Engineer: The target is a bacterial DUF5615 domain-containing protein: MRFKVDENLPSELVGDLHAVGHQAETVLEEGLVGSPDPTILERVKREGRILLTMDRGIADVRAYPPEHYPGIVLFRPRTSGRGTVLAFIRHHLPAVLQTDLAGHLLVISERSIRIR

The starting nanobody, numbered sequentially, is: QVQLVESGGGSVQAGGSLRLSCAASGKTSSINTVGWFRQAPGKEREGVAALNRKFGFTYYADSVKGRFTVSLDNAKNTVYLQMNSLKPEDTALYYCAATTRNVIVDLEDDAYNYWGQGTQVTVSA

The two are predicted to dock like this:
């Protein structure tokens, strides 16, 4: 799988994904810092990358129908502390890696994992 | 149609253990996820644990994490809830629930469309 790690996510996730045999880049590593949300979505569509994000605006299926993208994963942790966010995402990586994400939005919270 | 039957409830002293069983019958191949819920008198029903059948992924409520374990026996179409280090606040009617909807795991009861009748767990101080 090939991933794009959004700028508000811990950059350690790139190394975590590489360690299990997947490709990953952050927005910072490829020079997309400060890009508007629609530009990031156009970029991941063109690159064929699954977007990992905490941006709830991308989860609006009417504005960004998931079927047009290679996969979008929205993380919704209760807190925004960097260490707790990293632990939350690491705990859920197996669900991300085992799900067929192409054309889907995966929403991960502390009480549910749903696919749209 | 899916039918769910819970068993294994009973009375136990604090610190003890119980294992609940949820036997599924009917069109069980359509079940994606099984959950355990509980309702104490005068309280709302709350999600306790959930398990996805395909991937084996599990969720636990914070109040039971580290003490309860959900597991699956596919050959028997049975889901278990092992409850260790039980506390008086674990006293409740425990329900097994299942969903055929597009849900991987969920502790919210609105995700589930099949429900058992419940089994009582009573933990004395």

Analyst: All structures and binding effects here are computed predictions, not laboratory measurements.

Engineer: The first round is V105E, in the binder's CDR3. The valine rests against target I113, and their backbones hydrogen-bond. What happens?

Analyst: The edit is predicted to impair binding, so it is dropped. The variant has no reliable placement on the target, leaving the cause unclear.

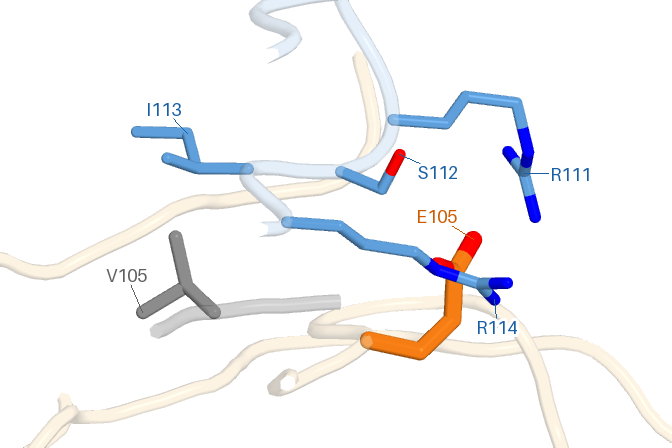
V105E overlaid on the earlier pose near target R111 to R114, with the old side chain gray, the new one orange and target residues blue. Each close-up shows one of several predicted models, with close polar atoms joined by dashes; the text counts only contacts that most of the models share.

Engineer: Next come T33A in CDR1 and F55L in CDR2. The threonine makes no lasting contact, and the phenylalanine grazes target Q98.

Analyst: Predicted affinity increases, and both edits enter the parent sequence. A33 still has no steady contact, while L55 brushes target Q98 and T99. Binder F57 gains contact with target P94, though binder N102 loses a hydrogen bond to target I115 and binder E108 packs less against target R111. Neither edit can be credited alone.

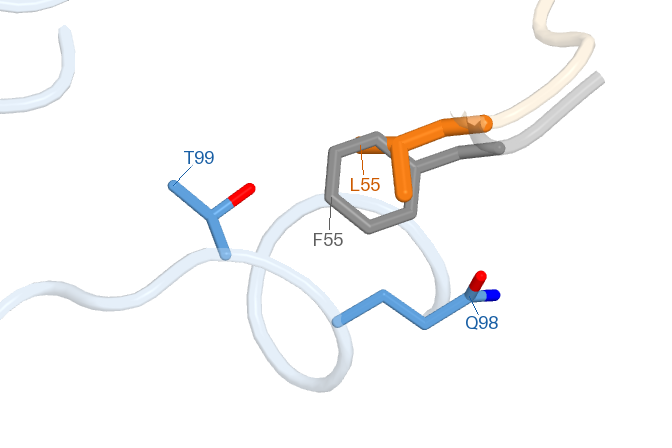
F55L beside target Q98 and T99.

Engineer: What about Y59N in CDR2? The tyrosine now lies against target H92 and E110 through I113, hydrogen-bonding to H92 and the S109 backbone.

Analyst: This is expected to enhance affinity and is kept. N59 makes just a hydrogen bond to the target's E110 backbone, but binder V103 and E108 gain packing against target R114 and R111, respectively. Removing the bulky ring may let CDR3 settle better.

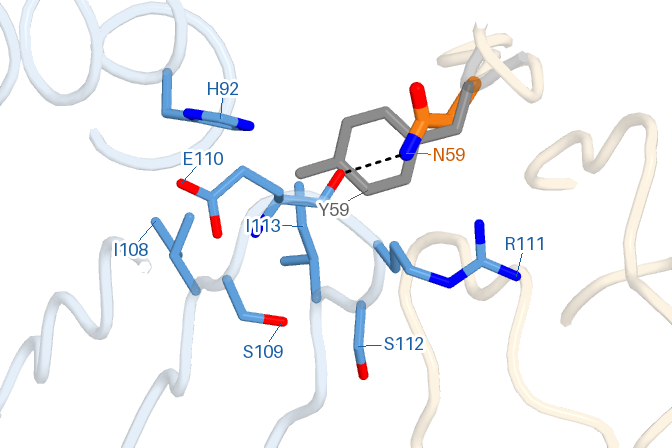
Y59N with target H92 and I108 through I113.

Engineer: And V105E on this parent sequence, where the valine still packs and pairs backbones with target I113?

Analyst: Predicted affinity decreases, so valine stays. Glutamate preserves both interactions, and the contacts don't explain the loss. One possibility is that its charge is unwelcome beside binder D106.

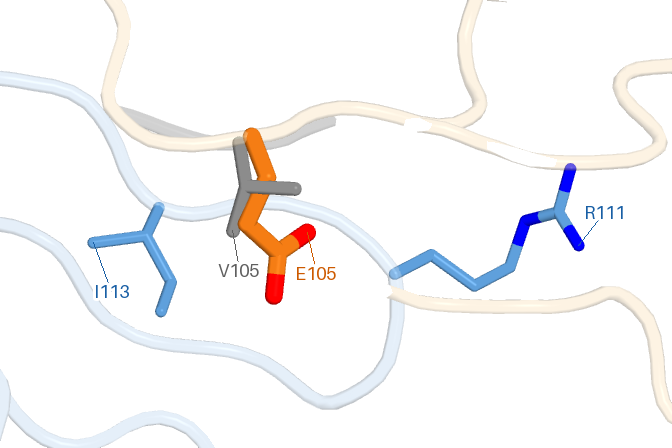
V105E near target R111 and I113.

Engineer: This round tries D110G, replacing a CDR3 aspartate that forms a salt bridge with target R114.

Analyst: It is predicted to impair binding severely and is discarded. Glycine makes no steady contact. The hydrogen bonds from binder N102 to target I115 and binder D106 to target S112 also vanish, as does binder V103's packing. The salt bridge probably anchors the wider loop.

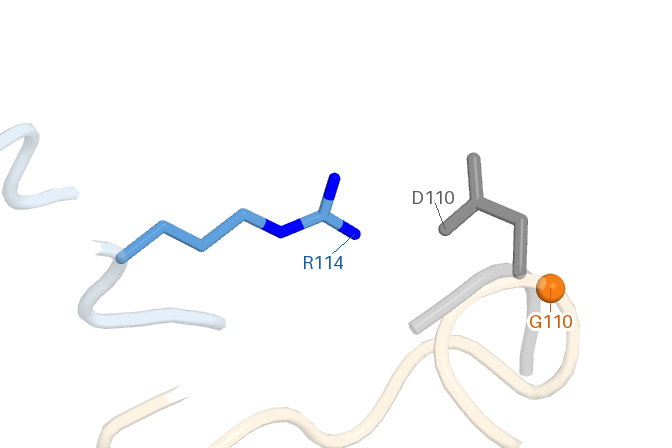
D110G beside target R114.

Engineer: How does D106S fare? That aspartate also bridges to target R114, and it touches and hydrogen-bonds to target S112.

Analyst: Predicted affinity increases, and the parent sequence takes the serine. It keeps both S112 interactions, while binder E108 moves its salt bridge from target R111 to R114 and settles against S112. A small, neutral hydroxyl may ease the crowding of acids around R114.

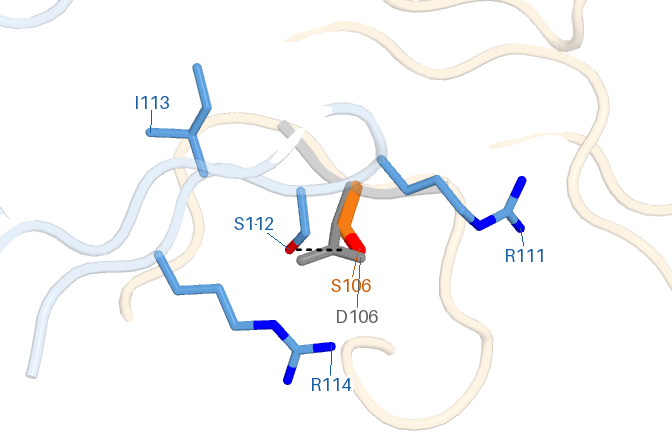
D106S with target R111 through R114.

Engineer: Then L107I, in CDR3. The leucine touches target R111 and hydrogen-bonds to it through its backbone.

Analyst: Predicted affinity is essentially unchanged, so leucine remains. Isoleucine keeps those contacts, and R111 gains a backbone hydrogen bond from binder N59 and a salt bridge with binder E108. Either similarly sized aliphatic residue seems to support the backbone pairing.

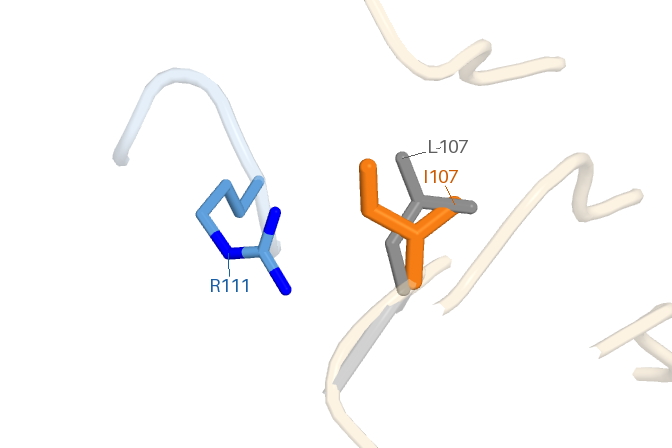
L107I beside target R111.

Engineer: What does N102Y do? In the current parent sequence, this CDR3 asparagine contacts target I115 and shares a backbone hydrogen bond with it.

Analyst: It is expected to reduce affinity sharply and is rejected. Tyrosine still touches I115, but the hydrogen bond is gone. The larger ring may push the backbone away from the target strand.

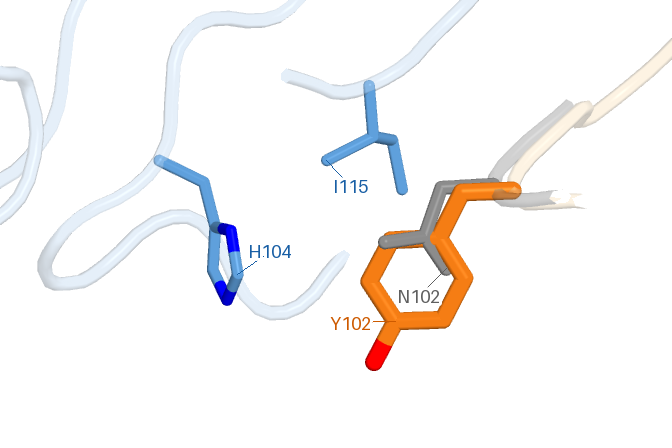
N102Y near target H104 and I115.

Engineer: In CDR2, F57Y changes a ring lying against P94, A95 and Q98 of a target helix.

Analyst: The edit is predicted to impair binding, and phenylalanine stays. Tyrosine retains only A95, and binder E108 comes away from target S112. The added hydroxyl probably fits poorly against this largely nonpolar patch.

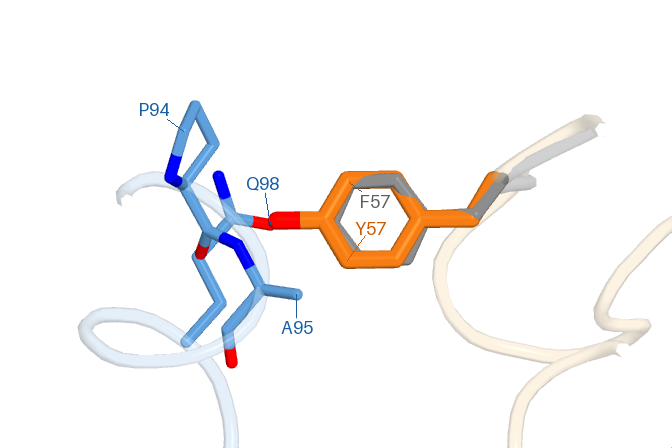
F57Y with target P94, A95 and Q98.

Engineer: And A111L? That CDR3 alanine only skims target R114.

Analyst: Predicted affinity decreases steeply, so alanine is retained. Leucine presses against R114, while binder E108 leaves target R114 and S112 for a salt bridge with target R111. Binder N102 also loses its backbone bond to target I115. The extra bulk seems to displace more useful interactions.

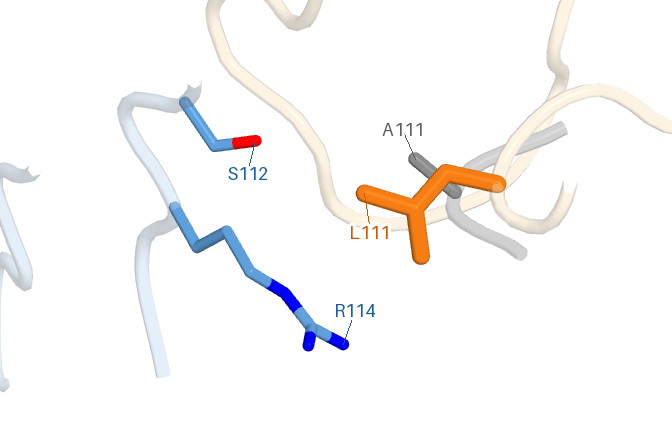
A111L near target S112 and R114.

Engineer: This round combines V103Q and E108D in CDR3. The valine lightly contacts target I113 and R114, and the glutamate touches target S112 and bridges to R114.

Analyst: Together they are expected to reduce affinity greatly, and neither is kept. No dependable binding arrangement emerges. The shorter acid might struggle to reach R114, but its effect can't be separated from the glutamine's.

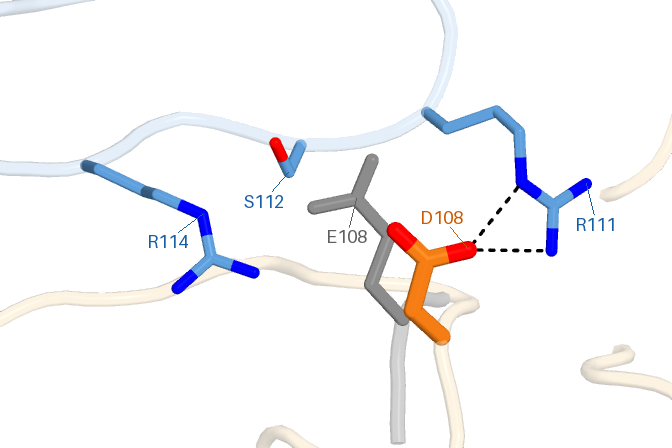
E108D with target R111, S112 and R114.

Engineer: What of N59Q with V105M? The asparagine hydrogen-bonds to the target's E110 backbone, and the valine packs and pairs with target I113.

Analyst: Predicted affinity decreases, leaving the parent sequence as it is. Those contacts survive, and Q59 also touches target R111, but binder E108 loses its packing with target S112. Either longer side chain could be nudging the loop.

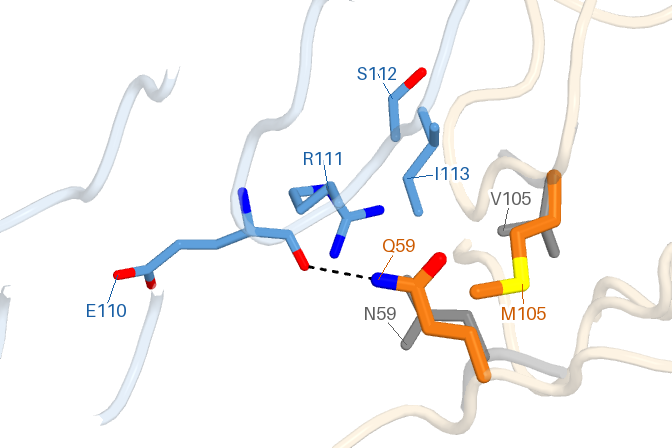
N59Q and V105M along target E110 through I113.

Engineer: Next are L55R and A111P. The leucine makes glancing contact with target Q98, as the alanine does with target R114.

Analyst: The pair is predicted to impair binding heavily and is set aside. R55 hydrogen-bonds to the Q98 backbone, and P111 still skims R114. However, target S112 loses both its hydrogen bond with binder S106 and its contact with binder E108. Proline may distort CDR3, though the arginine could also be responsible.

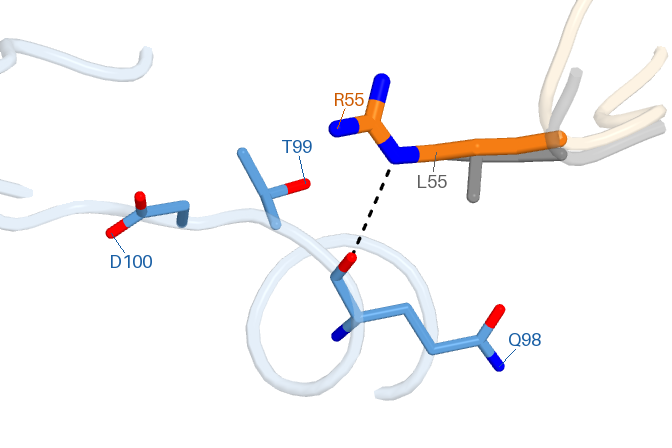
L55R near target Q98, T99 and D100.

Engineer: How about N102D with S106K? The asparagine packs and pairs with target I115, and the serine touches and hydrogen-bonds to target S112.

Analyst: A large decrease in affinity is predicted, so both are dropped. The binder's position becomes uncertain. Lysine might be repelled by the nearby target arginines, but this round doesn't isolate it.

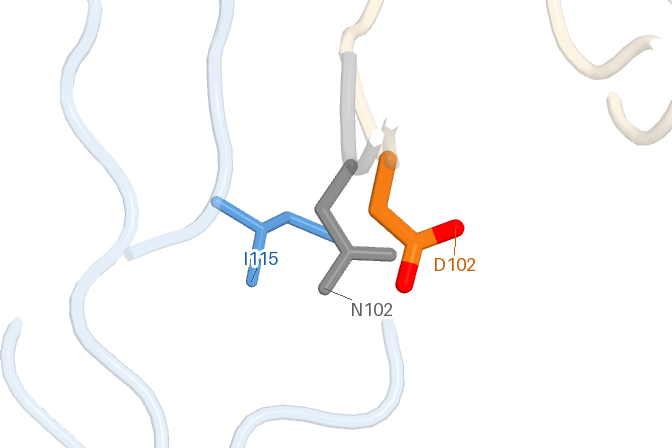
N102D overlaid on the earlier pose beside target I115.

Engineer: Now V105S with D110E. The valine packs and pairs with target I113, and the aspartate bridges to target R114.

Analyst: Predicted affinity decreases markedly, and neither carries forward. Serine keeps the backbone bond but loses the packing, while the new glutamate finds no steady partner. Binder I104 and E108 also lose packing with target I115 and S112, respectively. The salt bridge may need aspartate's exact length, though either edit could account for the drop.

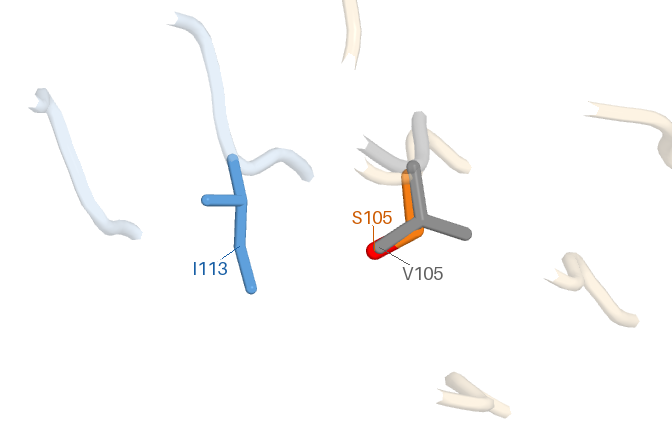
V105S beside target I113.

Engineer: What does V105E do on the present parent sequence? The valine has the same packing and backbone bond with target I113.

Analyst: Here it is predicted to improve binding, and it is adopted. Glutamate retains both interactions, so the contacts don't explain the gain. Since this edit was last tried, the parent sequence has changed only by D106S. Removing that neighboring acid may make a negative charge favorable near the target's arginines.

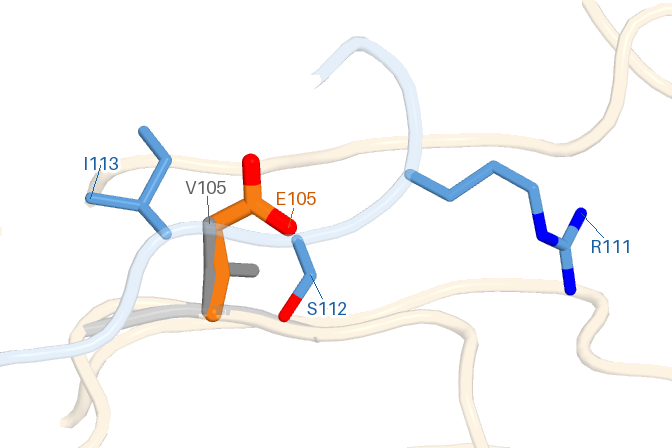
V105E with target R111, S112 and I113.

Engineer: And L107Y? The leucine's backbone hydrogen-bonds to target R111.

Analyst: It is expected to reduce affinity drastically, so leucine stays. The variant can't be placed with confidence. Since isoleucine is tolerated, the large aromatic ring may be what disrupts the fit.

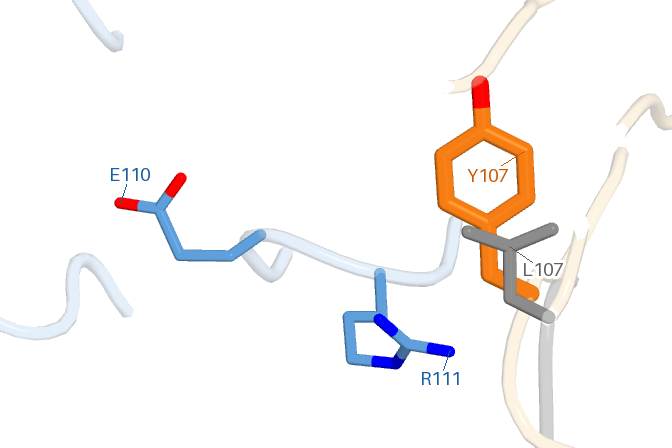
L107Y near target E110 and R111.

Engineer: Which design comes out best overall?

Analyst: The one carrying T33A, F55L, Y59N, V105E and D106S. Its predicted binding is far better than the starting design's, and its modelled interface is confident. Its sequence is: QVQLVESGGGSVQAGGSLRLSCAASGKTSSINAVGWFRQAPGKEREGVAALNRKLGFTNYADSVKGRFTVSLDNAKNTVYLQMNSLKPEDTALYYCAATTRNVIESLEDDAYNYWGQGTQVTVSA

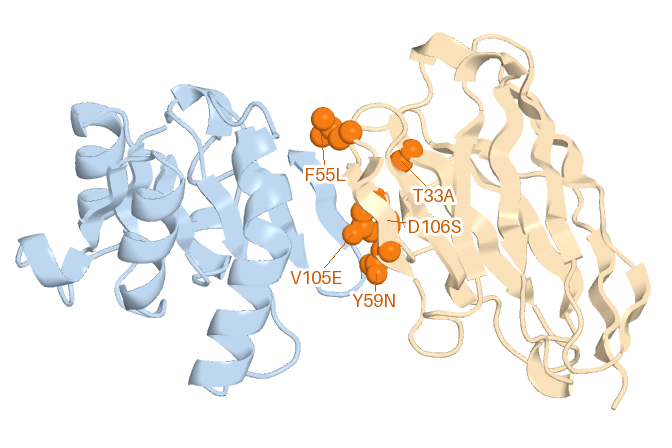
The final complex, with the target pale blue, the binder pale orange and side chains that differ from the start as orange spheres.

Engineer: What does this target want from a binder?

Analyst: The predictions favor a CDR3 running along the target strand, with backbone hydrogen bonds from binder N102 to target I115, I104 and E105 to target I113, and L107 to target R111. On the binder, that suggests a compact asparagine at 102 and aliphatic side chains at 104 and 107. Binder D110 and E108 supply acids for target R114, and a small hydroxyl at 106 suits target S112. Glutamate at 105 is favored only with that serine beside it. In CDR2, the predictions prefer phenylalanine at 57 against the target helix and asparagine at 59 by the target's E110 backbone.

They disfavor tyrosine at binder positions 57, 59, 102 and 107, extra bulk at 111, acids at both 105 and 106, and loss of the aspartate at 110. Added contacts alone don't raise predicted affinity, and preserving the backbone pairing and the salt bridges to target R114 appears to matter more.